# Mutating a minibinder against a nucleotidyltransferase domain

The target is the polymerase beta nucleotidyltransferase domain-containing protein of uncultured Candidatus Thioglobus sp.

Target sequence: MRISPEMRQYFKSACQNVEDKAFLFGSRANDSKRGGDIDVFILSNKHYDSDTVRTIRAKFMQKFGWQKLDLINWTFDEKNTFKDLVMDEAIEL

Starting minibinder sequence: QRERIREALKKAESIFDRFEEIFEQYEATKPPDDEETEQYREMLEDIKEEFEEFYEEIEQSGDEDLRNSMVRFLRTQIDTMDDGIEFIQ

Co-folded model of the target and the binder:
Amino acid sequence: MRISPEMRQYFKSACQNVEDKAFLFGSRANDSKRGGDIDVFILSNKHYDSDTVRTIRAKFMQKFGWQKLDLINWTFDEKNTFKDLVMDEAIEL
Amino acid sequence: QRERIREALKKAESIFDRFEEIFEQYEATKPPDDEETEQYREMLEDIKEEFEEFYEEIEQSGDEDLRNSMVRFLRTQIDTMDDGIEFIQ
Repeated sequence: MRISPEMRQYFKSACQNVEDKAFLFGSRANDSKRGGDIDVFILSNKHYDSDTVRTIRAKFMQKFGWQKLDLINWTFDEKNTFKDLVMDEAIEL
Repeated sequence: QRERIREALKKAESIFDRFEEIFEQYEATKPPDDEETEQYREMLEDIKEEFEEFYEEIEQSGDEDLRNSMVRFLRTQIDTMDDGIEFIQ
């Protein structure tokens, strides 16, 4: 896993509820040759509203500078093929 | 189906990579003059518009799994592009 301790803590603290979990996926989860994009998803019991997700991204950019951040919120129960693909290789933060 | 999701992800990545490349060129030319800044902004806006057309294509898809898989992710990418354009003076 290739993410700074500061970024890791940021996403963990960005979870809105105690039971929520943050995961890294994509190139940084799989120790790619380059750092590449930051790909994170947060699991929760209910979808966050769009303003919440937007705020998490905006504050990330303020703290770490603009960069490609793939931030997704899914519920624990929801099922779709993209979630299935990323869950196979995701690493909990 | 996984193939359709992988194809959609690859197309989104391709468009976003072009956005990121232009943004990096802008960063490398600091401080740009007003004309250069406007040119970079226009290029980024054009790429974002291409991405938004792709977003609409997915959103209007008859494939429910493709929409459920991709729409939230693509929206986040558009928001990131908006933030990048706002970083440009």

Every structure and binding outcome described here comes from computation, and none has been measured.

1. The first candidate carries p.Ile5Gln/p.Gln77Asp. In the starting binder, Ile5 on helix 1 rests against target Thr81, Phe82 and Leu85, and Gln77 on helix 3 hydrogen-bonds to target Asp70. The variant is predicted to bind less avidly than the starting design, which remains the current lead. Gln5 reaches only Thr81, and Asp77 sets a negative charge beside Asp70. Lost hydrophobic contact and charge repulsion could each contribute.

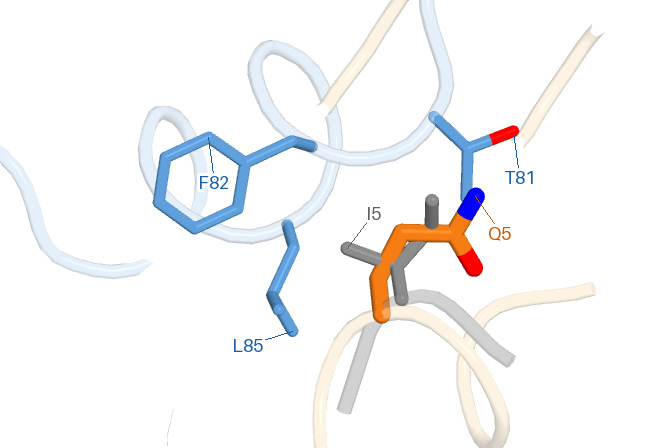
The p.Ile5Gln site, with the old side chain in gray, the new one in orange, and target Thr81, Phe82 and Leu85 in blue. Here and below, any dashes link polar atoms that lie close in one sampled model; the text goes by what most predictions agree on, which may be fewer bonds.

2. The mutations p.Ile5Asp/p.Gln77Glu alter the same two contacts, with the target's Phe82 patch and its Asp70. As modelled, this candidate may well bind less tightly than the current lead, and it is set aside. Asp5 only grazes target Thr81 and Phe82, while Glu77 again puts acid near acid. Both changes plausibly hurt, since a carboxylate is also a poor partner for a nonpolar surface.

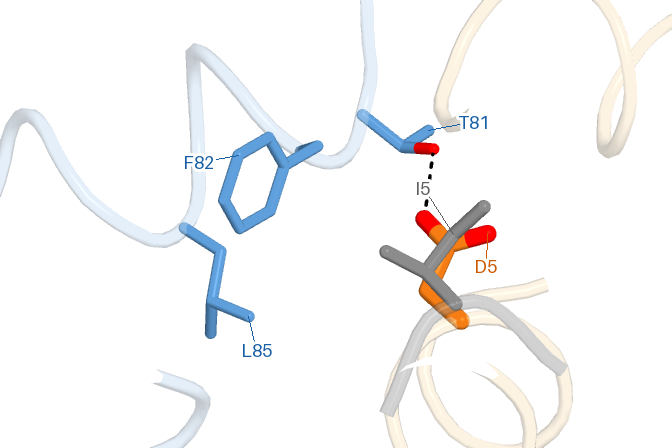
The p.Ile5Asp site with target Thr81, Phe82 and Leu85.

3. The mutation p.Thr76Tyr replaces a helix 3 threonine that touches target Leu71 and hydrogen-bonds to its backbone. In simulations of the complex, the variant is predicted to bind more favorably than the current lead, and it takes the lead's place. Tyr76 lies against target Val53 and Ile72, and binder Arg72 gains a hydrogen bond to the backbone of target Asn73. The larger side chain probably buries enough nonpolar surface to outweigh the losses, which include the threonine's hydrogen bond and a salt bridge from binder Asp79 to target Arg57.

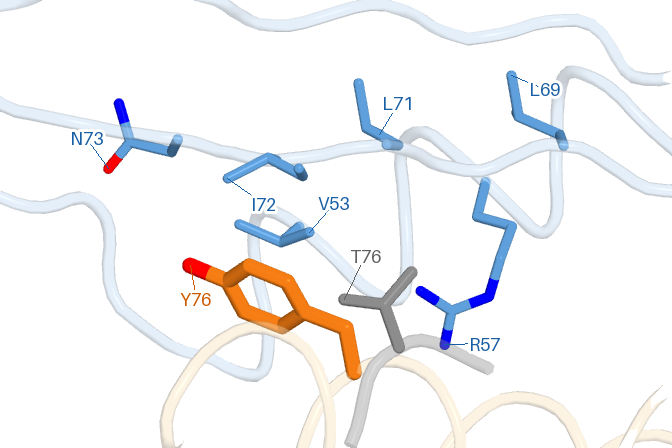
The p.Thr76Tyr site with target Val53, Arg57, Leu69, Leu71, Ile72 and Asn73.

4. The next candidate is p.Phe16Gly/p.Gln77Asp. Phe16 on helix 1 leans on target Lys68, while Gln77 now only brushes target Leu69 and Asp70. The variant is expected to bind far less avidly than the current lead and is dropped. Gly16 makes no lasting contact, and Asp77 faces the like charge of Asp70. Glycine may also destabilize the helix, but the two mutations' effects cannot be separated.

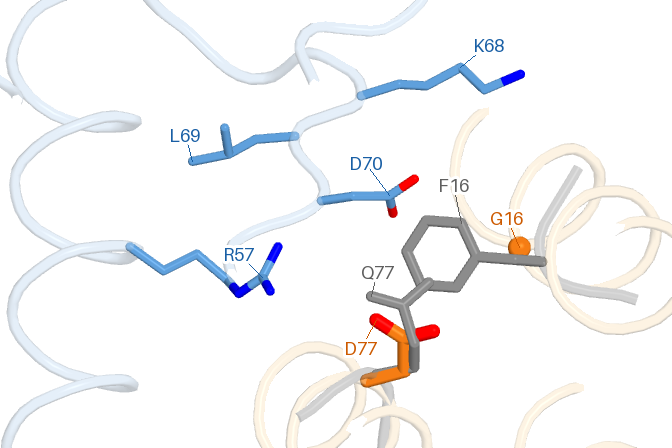
The p.Phe16Gly/p.Gln77Asp sites with target Arg57, Lys68, Leu69 and Asp70.

5. The mutation p.Leu9Ala shortens a helix 1 side chain that sits against target Phe82. Taken alone, it is predicted to loosen binding relative to the current lead, so Leu9 stays. Ala9 scarcely reaches the ring, and several binder contacts with target Asn80 and Thr81 disappear. Binder Met70 now meets Phe82, but in this background that apparently does not make up the loss.

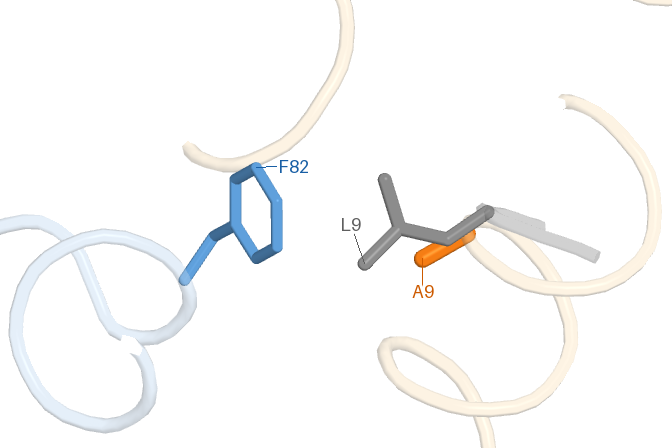
The p.Leu9Ala site with target Phe82.

6. The mutation p.Asp79Pro changes a helix 3 residue that lies against target Arg54. In simulations, the variant is predicted to bind far less favorably than the current lead and is discarded. Pro79 hardly touches Arg54. Removing an acid near this arginine probably costs some attraction, and proline, which lacks a backbone amide hydrogen, may also distort the helix.

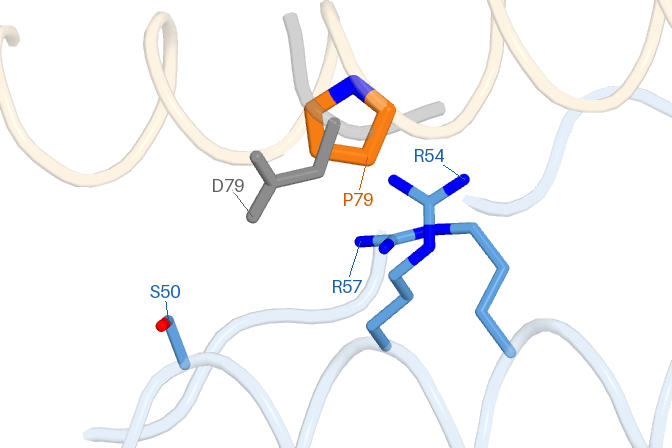
The p.Asp79Pro site with target Ser50, Arg54 and Arg57.

7. In p.Gln1Ser/p.Glu27Gln, the original residues make glancing contacts: terminal Gln1 with target Thr81, and Glu27 on helix 1 with target Trp66. The candidate is predicted to bind about as well as the current lead, which is kept. Ser1 has no stable contact, and Gln27 still skims Trp66. Both positions seem peripheral.

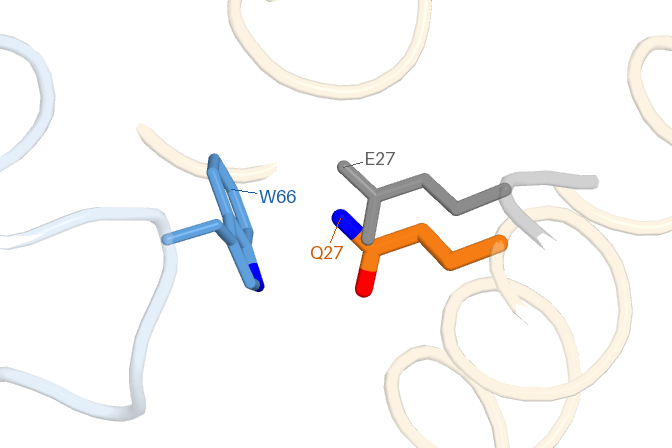
The p.Glu27Gln site with target Trp66.

8. The pair p.Glu20Arg/p.Ser69Asp spans two helices. Glu20 on helix 1 touches target Lys68. Ser69 on helix 3 nestles against target Asn80 and Phe82 and hydrogen-bonds to the backbone of Thr81 and Phe82. As modelled, the variant may well bind far less tightly than the current lead, and it is not kept. Arg20 loses Lys68. Asp69 bonds to Thr81 but loses Phe82, and binder Asp65 gives up its own hydrogen bonds to Thr81. A disturbed polar network, a positive charge near lysine, or both may be responsible.

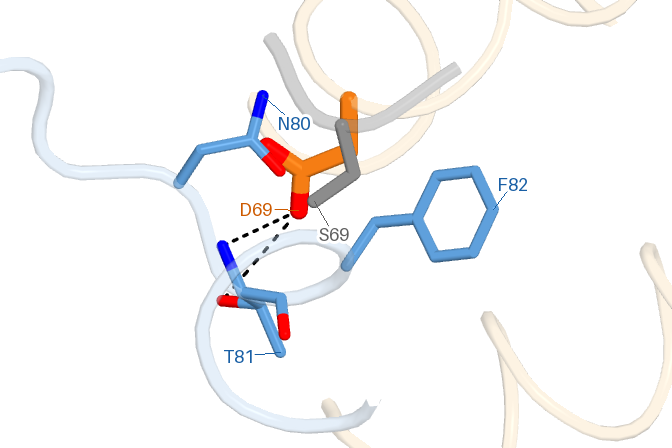
The p.Ser69Asp site with target Asn80, Thr81 and Phe82.

9. Both mutations in p.Arg2His/p.Phe23Leu fall on helix 1. Arg2 lies along target Thr81 and Leu85 and forms a salt bridge with target Asp88, while Phe23 meets target Trp66. The simulated complex is less favorable than that of the current lead, which stands. Leu23 still meets Trp66, but His2 keeps only Thr81. The contacts suggest a cost at position 2, although neither mutation is tested alone.

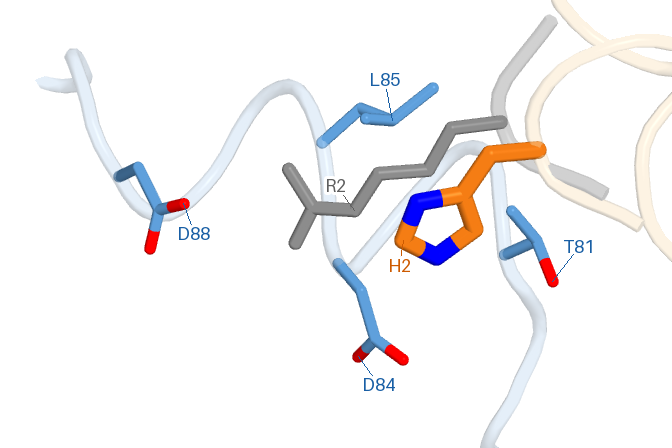
The p.Arg2His site with target Thr81, Asp84, Leu85 and Asp88.

10. The candidate p.Phe73Tyr/p.Gly84Ala alters helix 3, where Phe73 contacts target Asp70, Ile72 and Phe82, and Gly84 just grazes target Trp66. It is predicted to bind more avidly than the current lead, and both mutations are carried forward. Tyr73 keeps the same three partners, and Ala84 now rests on Trp66. The added methyl group and alanine's preference for helices offer a plausible explanation, but the tyrosine may contribute too.

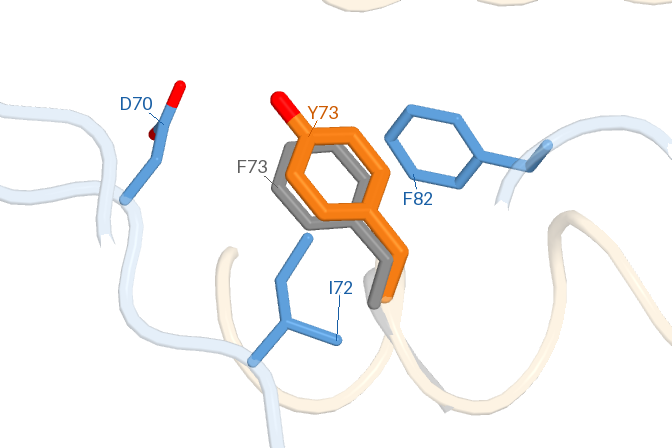
The p.Phe73Tyr site with target Asp70, Ile72 and Phe82.

11. The pair p.Ile5Gln/p.Asp82Lys replaces the isoleucine covering target Thr81, Phe82 and Leu85, and a helix 3 aspartate at the edge of target Arg54. As computed, the variant may well bind far less tightly than the current lead, and it is dropped. Gln5 retains only Thr81, and binder Arg2 loses its salt bridge to target Asp88. Lys82 makes little contact, though its positive charge near Arg54 may compound the loss of hydrophobic packing.

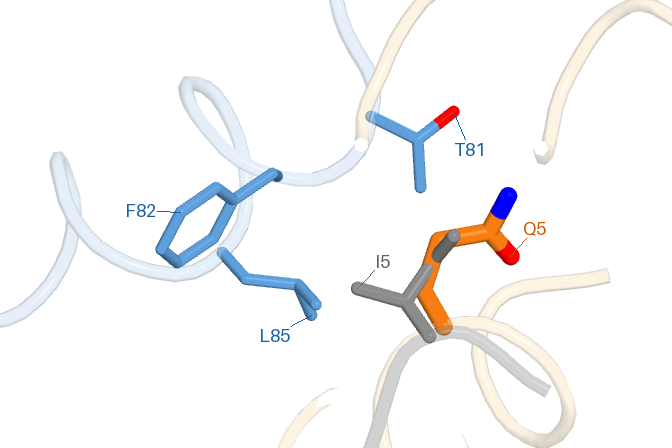
The p.Ile5Gln site with target Thr81, Phe82 and Leu85.

12. The mutations p.Asp79Ile/p.Asp82Glu both lie near target Arg54, which Asp79 now engages in a salt bridge and Asp82 only brushes. From simulations, this candidate is expected to bind less favorably than the current lead and is set aside. Ile79 still touches Arg54 but cannot pair with its charge, and Glu82 makes no persistent contact. The lost salt bridge is a plausible cause, though it is not isolated here.

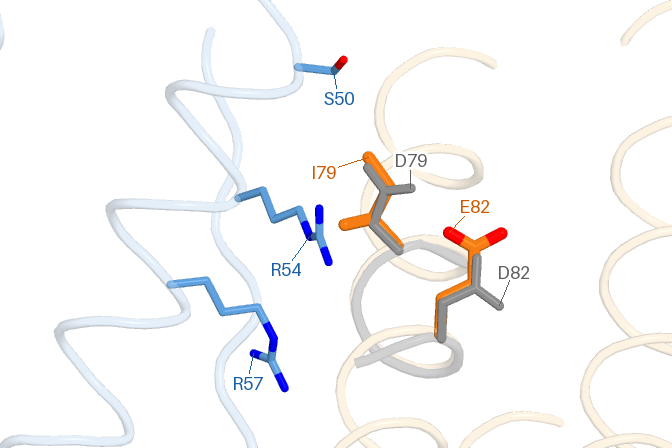
The p.Asp79Ile/p.Asp82Glu sites with target Ser50, Arg54 and Arg57.

13. The candidate p.Ile5Val/p.Gln77Lys changes the isoleucine on target Thr81, Phe82 and Leu85, and the glutamine that skims target Asp70. It is expected to bind about as well as the current lead, which is retained. Val5 keeps Thr81 and Phe82 but not Leu85. Lys77 gains a salt bridge with Asp70, while binder Arg2 loses one with target Asp88. The mutations may offset each other, or each may matter little.

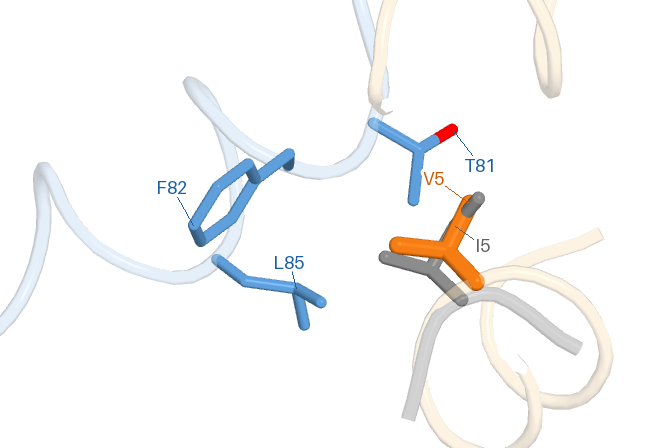
The p.Ile5Val site with target Thr81, Phe82 and Leu85.

14. The mutation p.Gln77Lys now appears singly, replacing the light contact with target Asp70. Taken alone, it may well leave predicted binding as tight as that of the current lead, and it is not adopted. Lys77 again forms the salt bridge. The attraction may only just repay the cost of stripping water from two charges and ordering a flexible side chain.

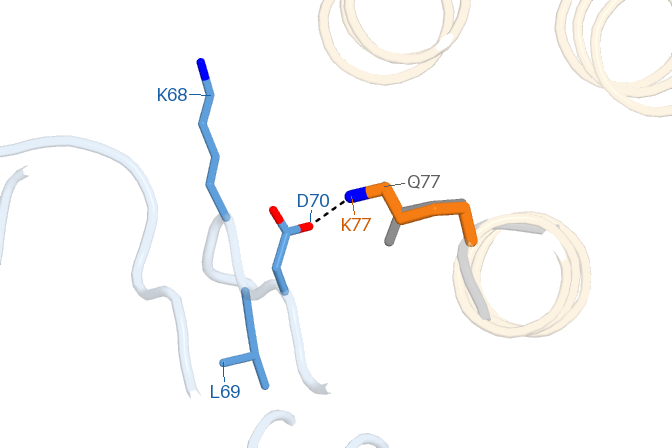
The p.Gln77Lys site with target Lys68, Leu69 and Asp70.

15. In p.Leu9Ala/p.Tyr73Pro, both original residues touch target Phe82, and Tyr73 also meets target Asp70 and Ile72. In simulations, the variant is predicted to bind about as favorably as the current lead, which stays. Ala9 hardly reaches Phe82, Pro73 keeps Ile72 and Phe82, and binder Met70 gains contact with Phe82. Given the earlier cost of p.Leu9Ala and proline's usual strain on a helix, the contacts do not explain this tolerance.

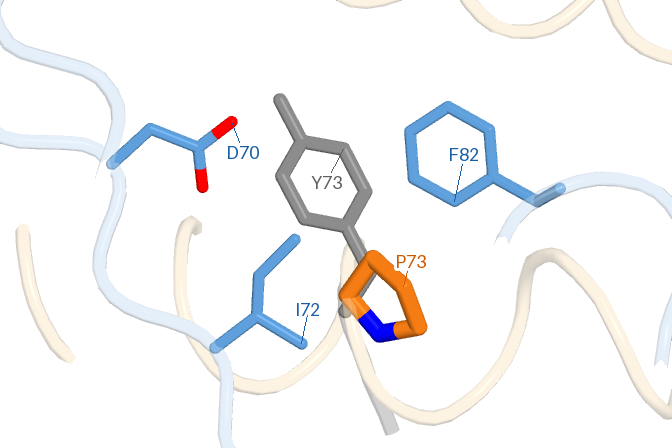
The p.Tyr73Pro site with target Asp70, Ile72 and Phe82.

16. The single mutation p.Ile5Val trims one carbon from the side chain on target Thr81, Phe82 and Leu85. The candidate is predicted to bind about as well as the current lead, so Ile5 remains. Val5 loses Leu85, and binder Arg2 loses its salt bridge to target Asp88. A branched nonpolar residue covering Thr81 and Phe82 appears sufficient.

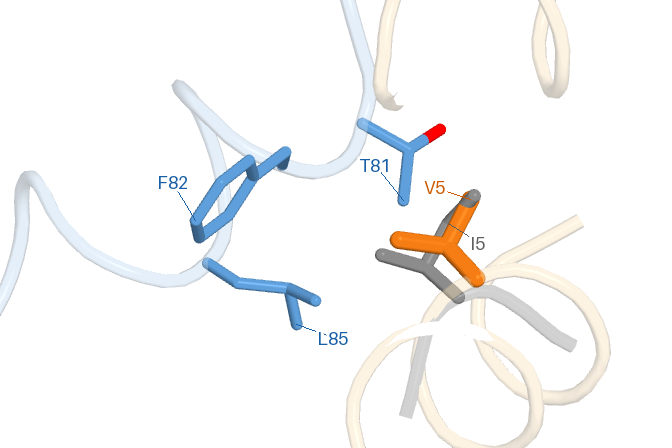
The p.Ile5Val site with target Thr81, Phe82 and Leu85.

17. The pair p.Ile5Ala/p.Asp79Thr alters both the isoleucine on the target's Phe82 patch and the aspartate paired with target Arg54. As modelled, this variant may well bind far less tightly than the current lead, and it is discarded. Its placement on the target is too uncertain for contacts to be read. It may suffer from weakening two separate anchors at once.

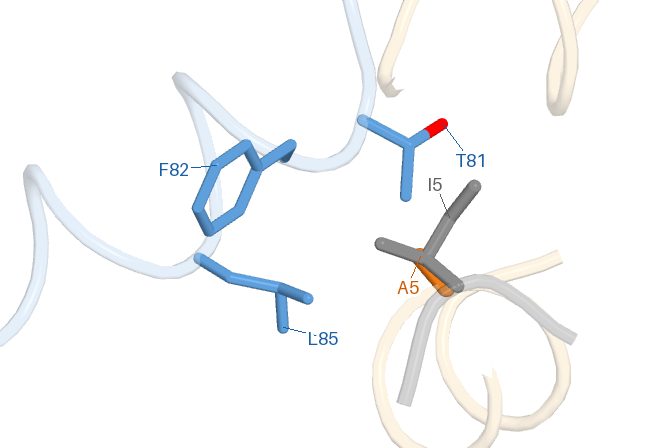
The p.Ile5Ala site with target Thr81, Phe82 and Leu85.

18. The candidate p.Glu20Trp/p.Gln77Lys replaces the glutamate against target Lys68 and the glutamine that brushes target Asp70. In simulations, it is predicted to bind more favorably than the current lead, and both mutations are carried forward. Trp20 spreads across target Trp66, Gln67 and Lys68, and Lys77 pairs with Asp70. Binder Phe87 gains contact with Trp66 as binder Thr80 loses it. Because p.Gln77Lys alone makes little difference, the gain probably comes from the broad tryptophan ring, although the two may cooperate.

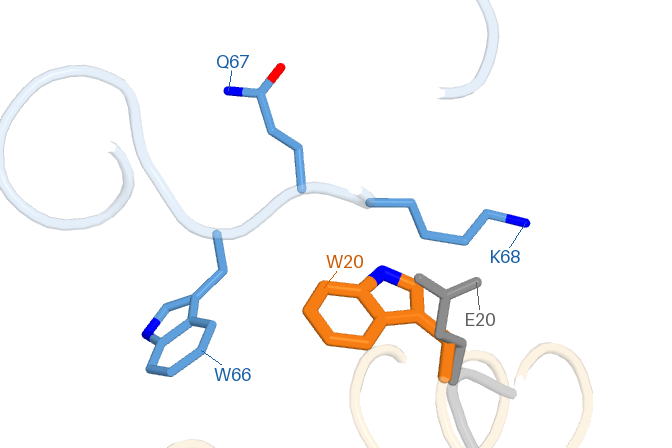
The p.Glu20Trp site with target Trp66, Gln67 and Lys68.

19. The mutation p.Ile5Val is tried in this new background, where Ile5 still touches target Thr81, Phe82 and Leu85. The variant is expected to bind about as well as the current lead and is not adopted. Val5 again keeps Thr81 and Phe82, suggesting that reaching Leu85 from this position adds little.

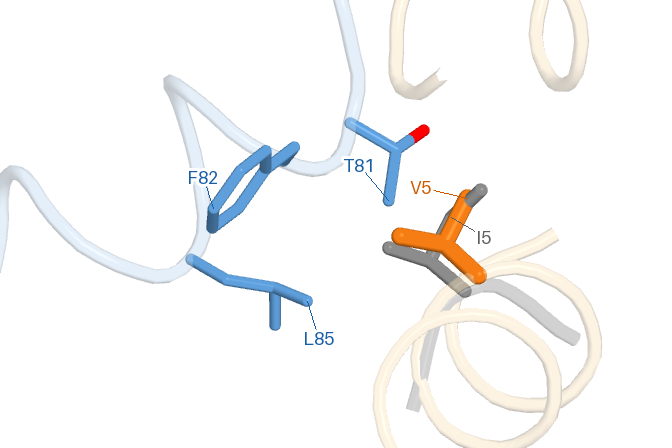
The p.Ile5Val site with target Thr81, Phe82 and Leu85.

The best design overall is candidate 18, which carries p.Glu20Trp/p.Phe73Tyr/p.Thr76Tyr/p.Gln77Lys/p.Gly84Ala. It is predicted to bind far better than the starting design, and its interface is modelled with confidence.

Final sequence: QRERIREALKKAESIFDRFWEIFEQYEATKPPDDEETEQYREMLEDIKEEFEEFYEEIEQSGDEDLRNSMVRYLRYKIDTMDDAIEFIQ

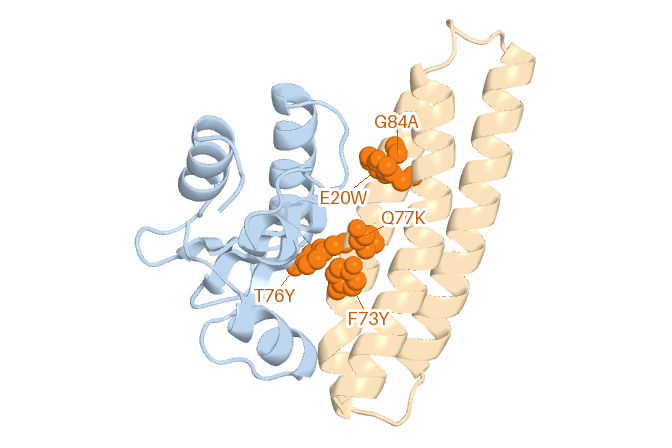
The whole final complex, with the target in pale blue, the binder in pale orange, and side chains that differ from the start as orange spheres.

Against this target, the predictions favor broad nonpolar contact from binder helices 1 and 3. Tyrosine at position 76 covers target Val53 and Ile72, and tryptophan at 20 joins binder Phe23, Ala84 and Phe87 around target Trp66. The target's Phe82 patch suits isoleucine or valine at 5. Leucine at 9 and an aromatic ring at 73 also meet this patch, although alanine and proline there are tolerated as a pair.

Among polar contacts, the predictions favor an acid at 79 near target Arg54, and glutamine or lysine at 77 opposite target Asp70. They also support keeping binder Asp65 and Ser69 for hydrogen bonds around target Thr81, Arg2 for its reach to target Leu85 and Asp88, and Phe16 for packing against target Lys68. They argue against proline at 79 and against alanine at 9 on its own. On the evidence of paired mutations only, they also disfavor a polar or very small residue at 5, glycine at 16, an acid at 69 or 77, and a positive charge at 20 or 82.